# Fitting a nanobody to a phage helix-turn-helix protein

A helical surface that mixes small nonpolar side chains with charged ones poses a chemical problem: a binder must cover the former without stranding the latter away from water or a partner. Here that surface belongs to an HTH_XRE domain protein from an uncultured Caudovirales phage. All structures and binding effects below are computed, not measured.

Target sequence: MKTLAQQALSDIKARAEAAGFKISDVCRVAEIDQSQVSRWSNGVTEPLYSAVVRLQQAVDALVAARLQKLAEAQKTQQAQQA

Starting nanobody: QVQLVESGGGLVQPGGSLRLSCAASGSTSRIVSMGWYRQAPGEQRESVASMIMRNYPEYADSVKGRFTISRDNAKNTVALQMNSLKPEDTAVYYCHALSLRRGITTNYWGQGTQVTVSS

Structure prediction before any mutation:
């Protein structure tokens, strides 16, 4: 059974991959060492809650950057339908 | 705060090339994405190309194969190489940056540079 922290890290990785990013990209944006994230994911050490939040915010920013193109397409589509 | 300064616009004949450059200054360490938008008179501003981090280029379908975006994160610059230019590419081109700081994303825009493709 995974801890709450391990589950959160797994979810962060899944969100990144679904948007086409690697976990290393998330780590770079969060300014957290990827090897430390690996140790947390494997249960070797426990992250501070704030570290998990930083990783979540990093993946949110990467997804938002990709979604800017989707938002532009959606605005054009809505204008055509109006 | 981030300031973006574009350069490299101008007048060029169809089939010609231009290279746009954009330099970011200020609080640039948190920039996640840089790219280019364009707006022709009477039209909505549209995305042309973007570079997420320095490894994820994306292009509008209308410019794929003709335009190439590059980004130097150490210099916080982004460039757009525009080849095989068409009259349809005539627009004001804006540099754009997306930053993340303390959970807040912020959009920054340059002043724009005119690109005119005309015989």
């Amino acid at each position: 059974m995974k801890t709450l922290a391990q589950q959160a890290l797994s979810d962060i990785k899944a969100r990144a991959e679904a948007a086409g990013f690697k976990i290393s990209d998330v780590c770079r944006v969060a300014e957290i060492d990827q090897s430390q994230v690996s140790r947390w994911s494997n249960g070797v050490t426990e992250p501070l809650y704030s570290a998990v939040v930083r990783l979540q915010q990093a993946v949110d920013a990467l997804v938002a950057a990709r979604l800017q193109k989707l938002a532009e397409a959606q605005k054009t589509q809505q204008a055509q339908q109006a | 705060q981030v300031q973006l300064v574009e350069s490299g616009g101008g007048l060029v004949q169809p089939g010609g090339s231009l290279r746009l450059s954009c330099a970011a200054s200020g609080s640039t360490s948190r920039i996640v994405s840089m790219g280019w938008y364009r707006q022709a008179p009477g039209e909505q501003r549209e995305s042309v190309a973007s570079m997420i981090m320095r490894n994820y280029p994306e292009y509008a379908d209308s410019v794929k194969g003709r335009f190439t975006i590059s980004r130097d994160n150490a210099k916080n610059t982004v460039a757009l190489q525009m080849n095989s230019l068409k009259p349809e590419d005539t627009a004001v081109y804006y540099c754009h940056a997306l930053s993340l700081r303390r959970g807040i994303t912020t959009n920054y825009w340059g002043q724009g540079t005119q690109v005119t493709v005309s015989s």

Numbering is sequential along each chain, not by an antibody scheme, and residues are the nanobody's unless marked as the target's. Each mutant is made from, and compared with, the baseline, the best design so far.

## Charged and polar positions in the loops

Problem: What do Arg30Phe in CDR1 and Glu58Tyr in CDR2 do?

Solution: The mutant scores below the baseline. Arg30 forms a salt bridge with target Glu31 and a hydrogen bond to the backbone of target Val29, while Glu58 pairs with target Arg66. Neutral rings cannot replace these charge pairs, a plausible cost, though the mutant's pose is uncertain.

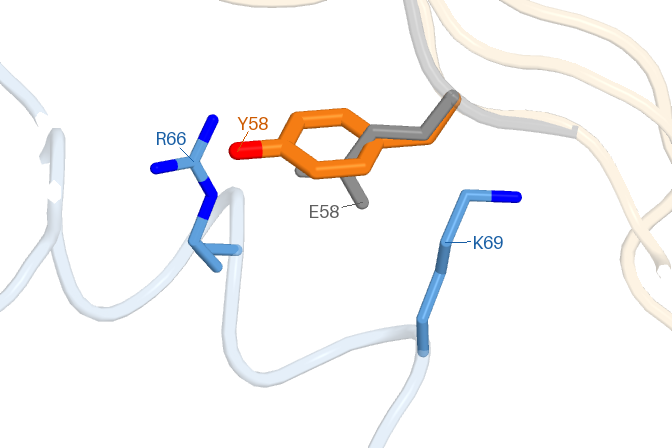
Glu58Tyr overlaid on the earlier pose near target Arg66 and Lys69, with the old side chain gray, the new orange and the target blue. Throughout, dashed lines are the polar contacts of just the one model drawn; a bond that most other predictions lack is treated as absent in the text.

Problem: How do Met53Glu and Tyr56His in CDR2 fare with Arg102His in CDR3?

Solution: They are expected to hurt, and no reliable pose emerges. Met53 lies against target Arg28, Val29 and Leu62, a largely nonpolar patch that may suit a carboxylate poorly. Tyr56 touches target Phe21 and hydrogen-bonds to target Asp25, which the shorter histidine may not reach. Arg102 only grazes target Gln57.

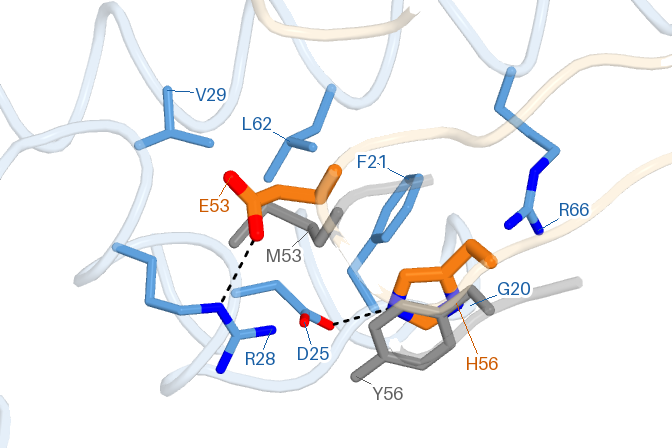
Tyr56His and Met53Glu near target Phe21, Asp25, Arg28, Val29 and Leu62.

Problem: What follows from Ser33Met in CDR1 with Arg102Gly?

Solution: The mutant is predicted to bind far more tightly and becomes the baseline. Serine scarcely reaches target Ala65, whereas methionine rests on target Ala65 and Lys69, probably burying more surface. Gly102 makes no lasting contact. Elsewhere, Tyr37 gains a hydrogen bond to target Glu72, and Ser50 meets target Lys69. Either mutation could be responsible.

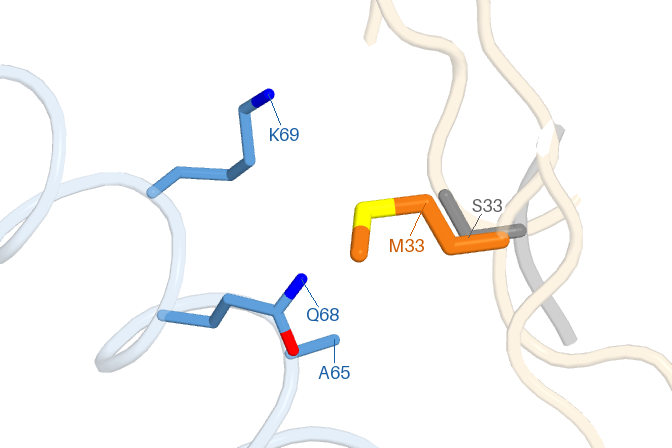
Ser33Met beside target Ala65, Gln68 and Lys69.

Problem: What about Arg30Gly with Asn107Ser in CDR3?

Solution: This pair is computed to be unfavorable. Glycine gives up the arginine's links to target Val29 and Glu31, and serine loses a light touch on target Gln68. A new hydrogen bond from Tyr37 to that glutamine apparently does not compensate.

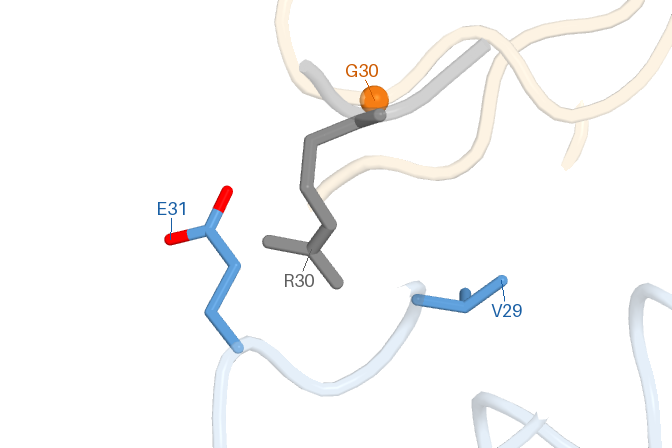
Arg30Gly beside target Val29 and Glu31.

Problem: How do Ser29His and Arg30Phe in CDR1 combine with Ser50Glu in CDR2?

Solution: The mutant scores far below the baseline and cannot be placed reliably. Ser29 hydrogen-bonds to target Glu31 and Arg30 pairs with its charge, so replacing both may leave that carboxylate poorly matched. Ser50 adjoins target Lys69, but offering an acid there does not rescue the combination.

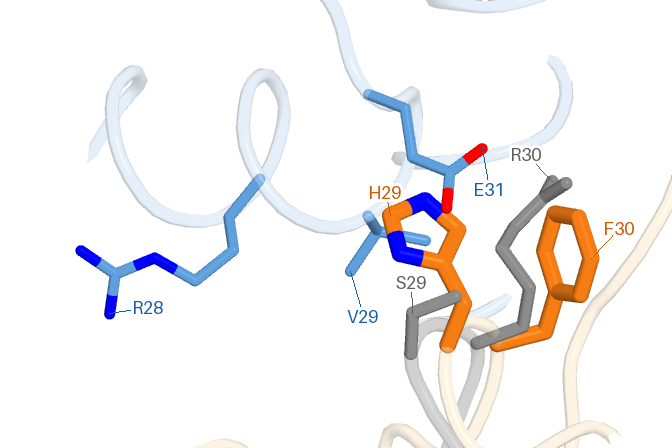
Arg30Phe and Ser29His overlaid on the earlier pose near target Arg28, Val29 and Glu31.

## Along the target's alanine-rich helix

Problem: What happens with Leu98Ile and Thr105Val, both in CDR3?

Solution: Much weaker binding is predicted, with no dependable pose. Leu98 sits on target Ala65 and Thr105 on target Ala61. Both replacements are nonpolar and similar in size to the originals, so these contacts do not explain so large a loss.

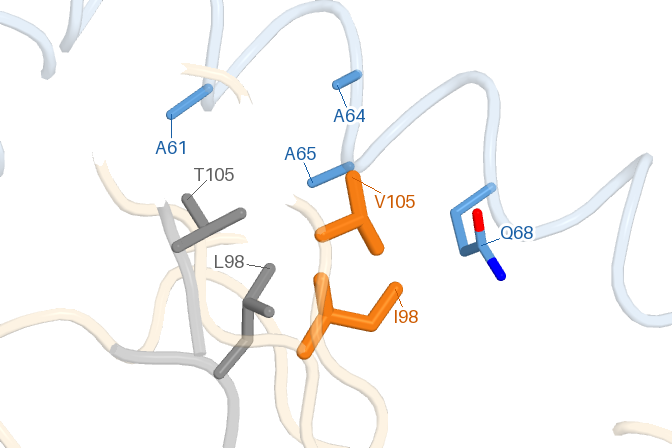
Leu98Ile and Thr105Val near target Ala61, Ala64, Ala65 and Gln68.

Problem: What comes of Met33Val, Ser50Asn and Leu100Tyr, one in each CDR?

Solution: Together they are expected to help, and all are carried forward. Val33 keeps contact with target Ala65 but leaves target Lys69, which Asn50 only brushes. Position 100 moves from target Ala61 to target Asp60 and Ala64. The pose shifts: Ile52 gains target Ala61 and Leu62, Gln44 reaches target Thr76, and Arg30 loses its contacts. The new nonpolar packing may outweigh the lost salt bridge.

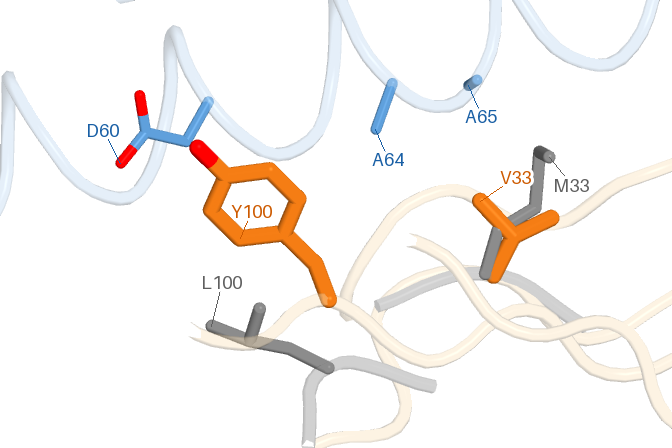
Leu100Tyr and Met33Val near target Asp60, Ala64 and Ala65, with the old binder overlaid on the new pose.

Problem: Where does Asn50Ser with Asn107Ser land?

Solution: It scores far below the baseline. Asn107 now lies against target Gln68 and hydrogen-bonds to it, while Asn50 hardly touches target Lys69. Shortening both may loosen the fit, but without a trustworthy pose the cause stays open.

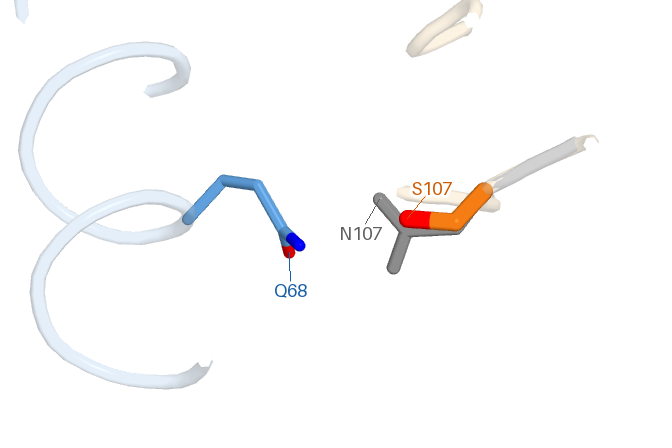
Asn107Ser overlaid on the earlier pose beside target Gln68.

Problem: Where does Tyr100Leu with Asn107Ser land?

Solution: It scores above the baseline and replaces it. Leu100 keeps the contact with target Asp60, though not with target Ala64. Ser107 preserves the hydrogen bond to target Gln68, against which His96 now settles. Serine is therefore workable at 107, suggesting that the previous loss involves Asn50Ser or the surrounding combination.

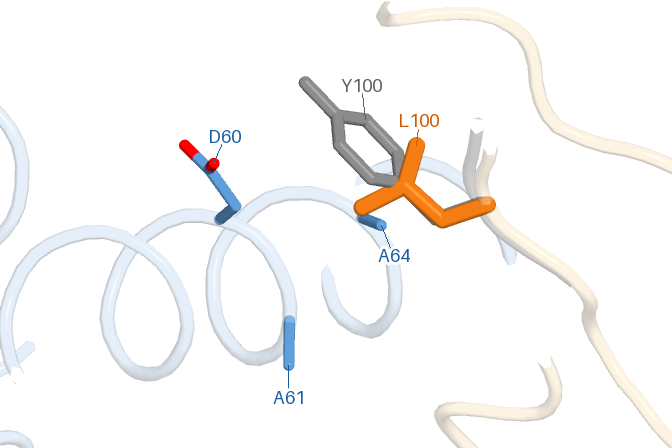
Tyr100Leu near target Asp60, Ala61 and Ala64.

Problem: What do Thr28Ile and Val32Ile do in CDR1?

Solution: Predicted binding is essentially unchanged, and the baseline stays. Position 28 has no stable contact either way, and either side chain at 32 rests on target Ala61. His96 loses its contact with target Gln68. The added nonpolar bulk seems to find nothing new to cover.

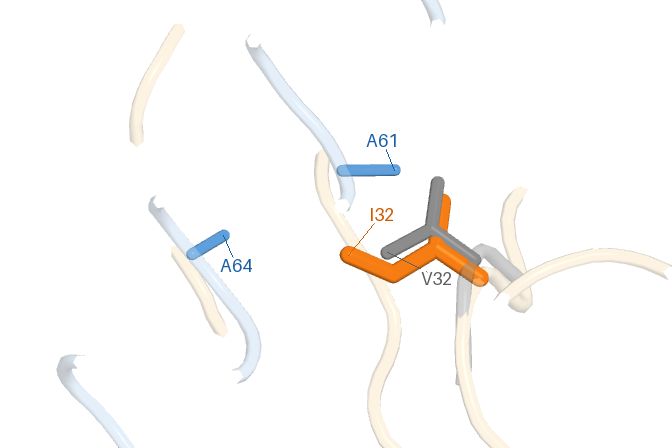
Val32Ile beside target Ala61 and Ala64.

## CDR2 and the neighboring loops

Problem: How does Asn55Tyr in CDR2 fare with Leu98His?

Solution: The mutant is expected to be a weaker binder. Asn55 makes backbone-mediated hydrogen bonds with target Arg28, whereas tyrosine leans on target Glu31. Leu98 covers target Ala64 and Gln68; histidine keeps only the alanine, adding a hydrogen bond to its backbone. Despite gains elsewhere, Val33 and Ile52 lose target Ala65 and Tyr56 loses target Phe21, suggesting poorer central packing.

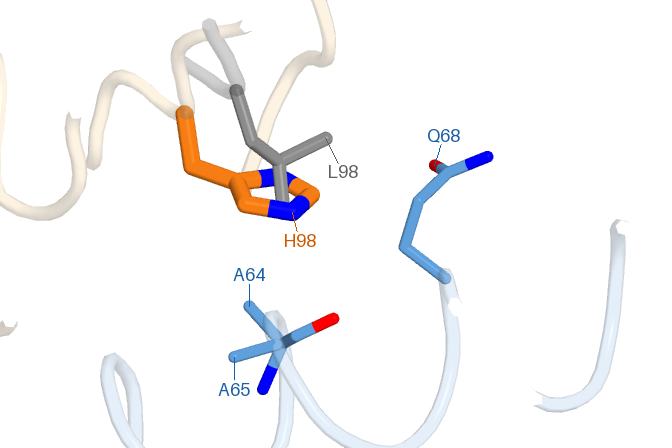
Leu98His near target Ala64, Ala65 and Gln68.

Problem: What results from Ile52Ala, Arg54His and Tyr56His, all in CDR2?

Solution: The set is computed to be strongly unfavorable, and its pose is unresolved. In the baseline, Ile52 covers target Ala61, Leu62 and Ala65, and Arg54 pairs with target Glu31. Tyr56 nestles among target Phe21, Asp25, Arg28, Val29 and Leu62, hydrogen-bonding to the aspartate. The smaller replacements probably sacrifice both packing and charge pairing.

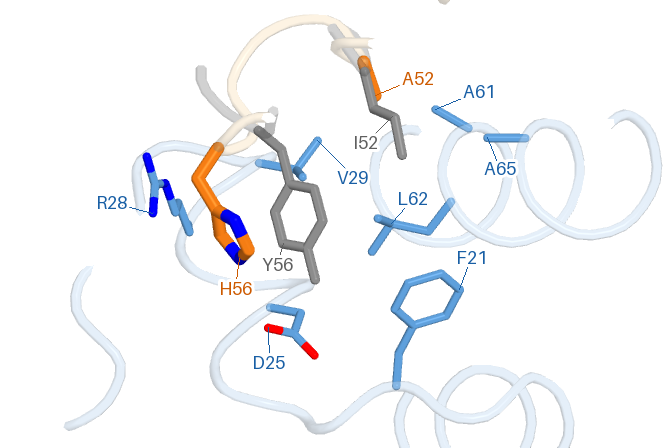
Tyr56His and Ile52Ala overlaid on the earlier pose near target Phe21, Asp25, Ala61, Leu62 and Ala65.

Problem: What is the effect of Val33Asp with Thr105Ser?

Solution: The mutant is predicted to bind much more weakly, with no clear placement. Val33 rests on target Ala65, whose methyl group cannot repay the cost of stripping water from aspartate. Thr105 only skims target Ala64, but its replacement may contribute too.

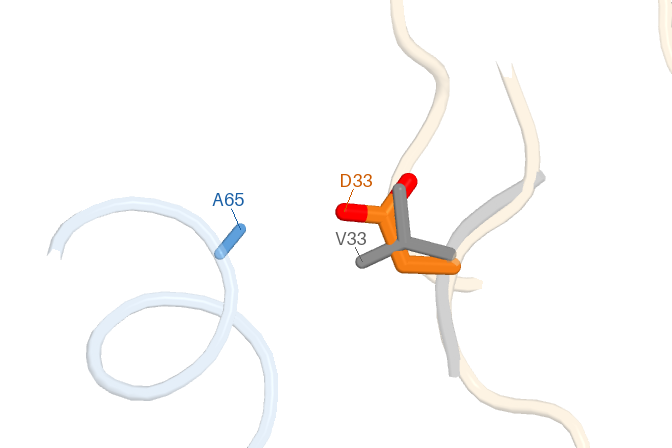
Val33Asp overlaid on the earlier pose beside target Ala65.

Problem: How do Tyr56Asp, Leu98Thr and Ser107Gly fare together?

Solution: They are expected to hurt badly, and the geometry is uncertain. Aspartate removes the ring and could repel target Asp25. Threonine offers target Ala64 and Gln68 less nonpolar surface than leucine, and glycine lacks the hydroxyl that bonds to that glutamine.

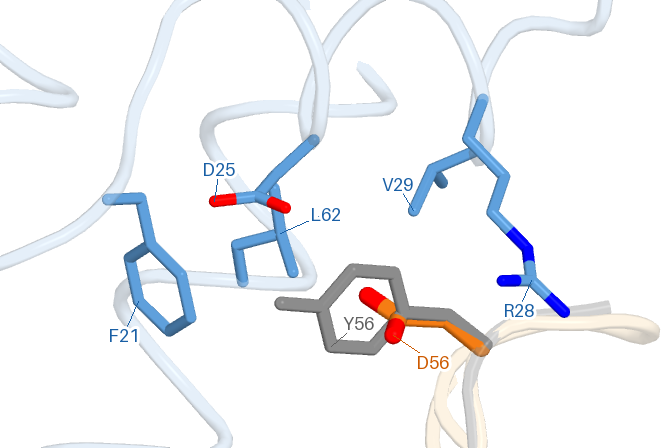
Tyr56Asp overlaid on the earlier pose near target Phe21, Asp25, Arg28, Val29 and Leu62.

Problem: What about Ile52His with Arg54Ile?

Solution: A much weaker binder is expected, and no convincing pose is found. Histidine would bring a polar ring to target Ala61, Leu62 and Ala65, while isoleucine cannot keep the salt bridge to target Glu31. Either could account for the loss.

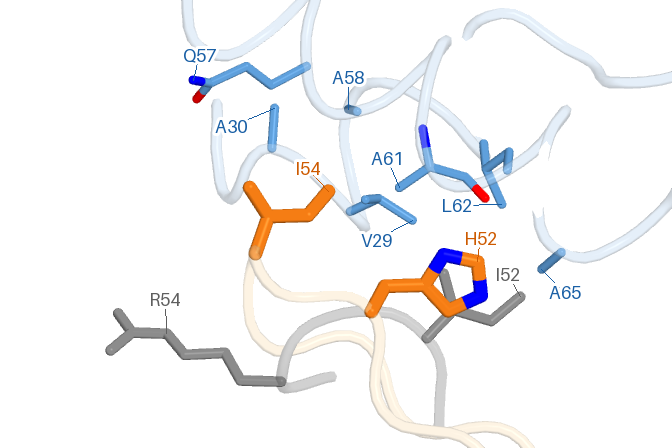
Ile52His and Arg54Ile near target Val29, Ala61, Leu62 and Ala65.

Problem: What do Arg54Glu, Leu100Gly and Ser107Thr produce?

Solution: The mutant scores far below the baseline and docks differently. Position 54 trades its salt bridge with target Glu31 for one with target Arg28. Gly100 loses target Asp60 and merely grazes target Ala61, while Thr107 lets go of target Gln68. One new charge pair seems insufficient to offset these losses.

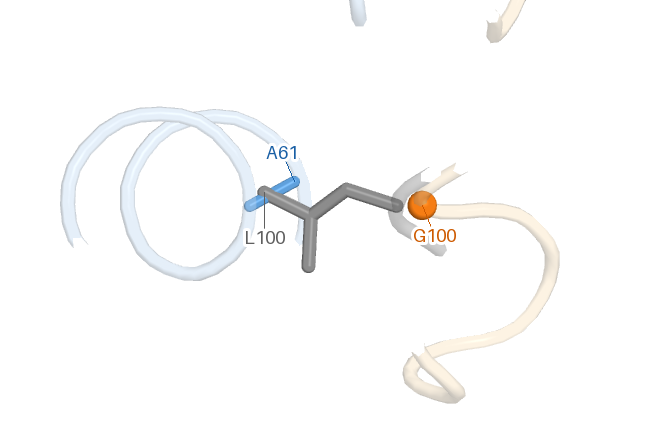
Leu100Gly near target Ala61, with the old binder overlaid on the new pose.

Problem: What happens with Ile52Met and Tyr56Ile?

Solution: Far weaker binding is predicted, without a reliable pose. Isoleucine at 56 lacks both the broad ring and the hydroxyl that bonds to target Asp25. Flexible methionine may fit target Ala61, Leu62 and Ala65 less snugly than Ile52. Nonpolar character alone appears not to be enough.

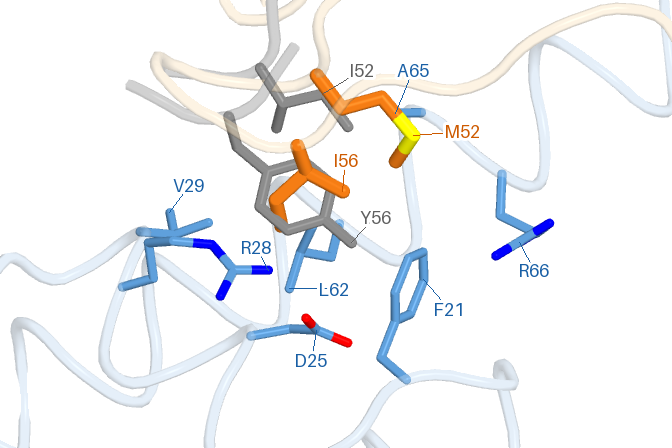
Tyr56Ile and Ile52Met near target Phe21, Asp25, Leu62 and Ala65.

## The whole interface

The best design carries Ser33Val, Ser50Asn, Arg102Gly and Asn107Ser. It scores far above the start, and its interface is predicted with confidence.

Final sequence: QVQLVESGGGLVQPGGSLRLSCAASGSTSRIVVMGWYRQAPGEQRESVANMIMRNYPEYADSVKGRFTISRDNAKNTVALQMNSLKPEDTAVYYCHALSLRGGITTSYWGQGTQVTVSS

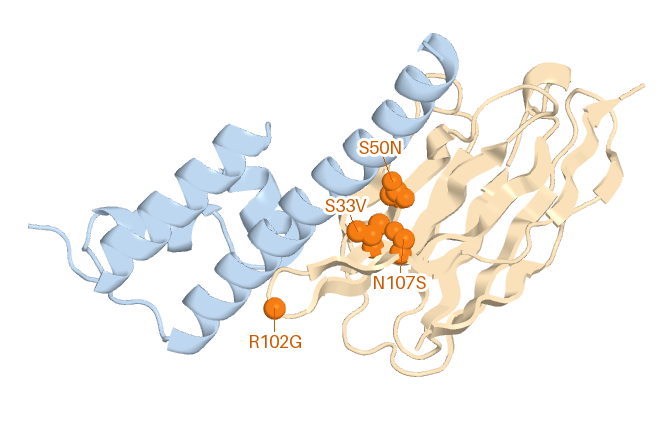
The final complex, with the target pale blue, the binder pale orange and side chains that differ from the start as orange spheres.

The predictions favor nonpolar side chains over target Ala61, Leu62, Ala64 and Ala65, supplied by Val32, Val33, Ile52, Met53 and Leu98, with Leu100 alongside at target Asp60. They also favor tyrosine at 56, its ring against target Phe21 and Val29 and its hydroxyl bonded to target Asp25.

Around this center, the favored design matches polar partners: Arg54 with target Glu31, Asn55 with target Arg28, Glu58 with target Lys69, Ser107 with target Gln68, and framework Arg45 with target Glu72.

Because the mutations come in groups, preferences at single positions remain inferences. With that caution, the predictions favor keeping Ile52, Arg54, Tyr56 and Leu98, and avoiding acids at 33, 53 and 56, where the modelled interface relies on close packing.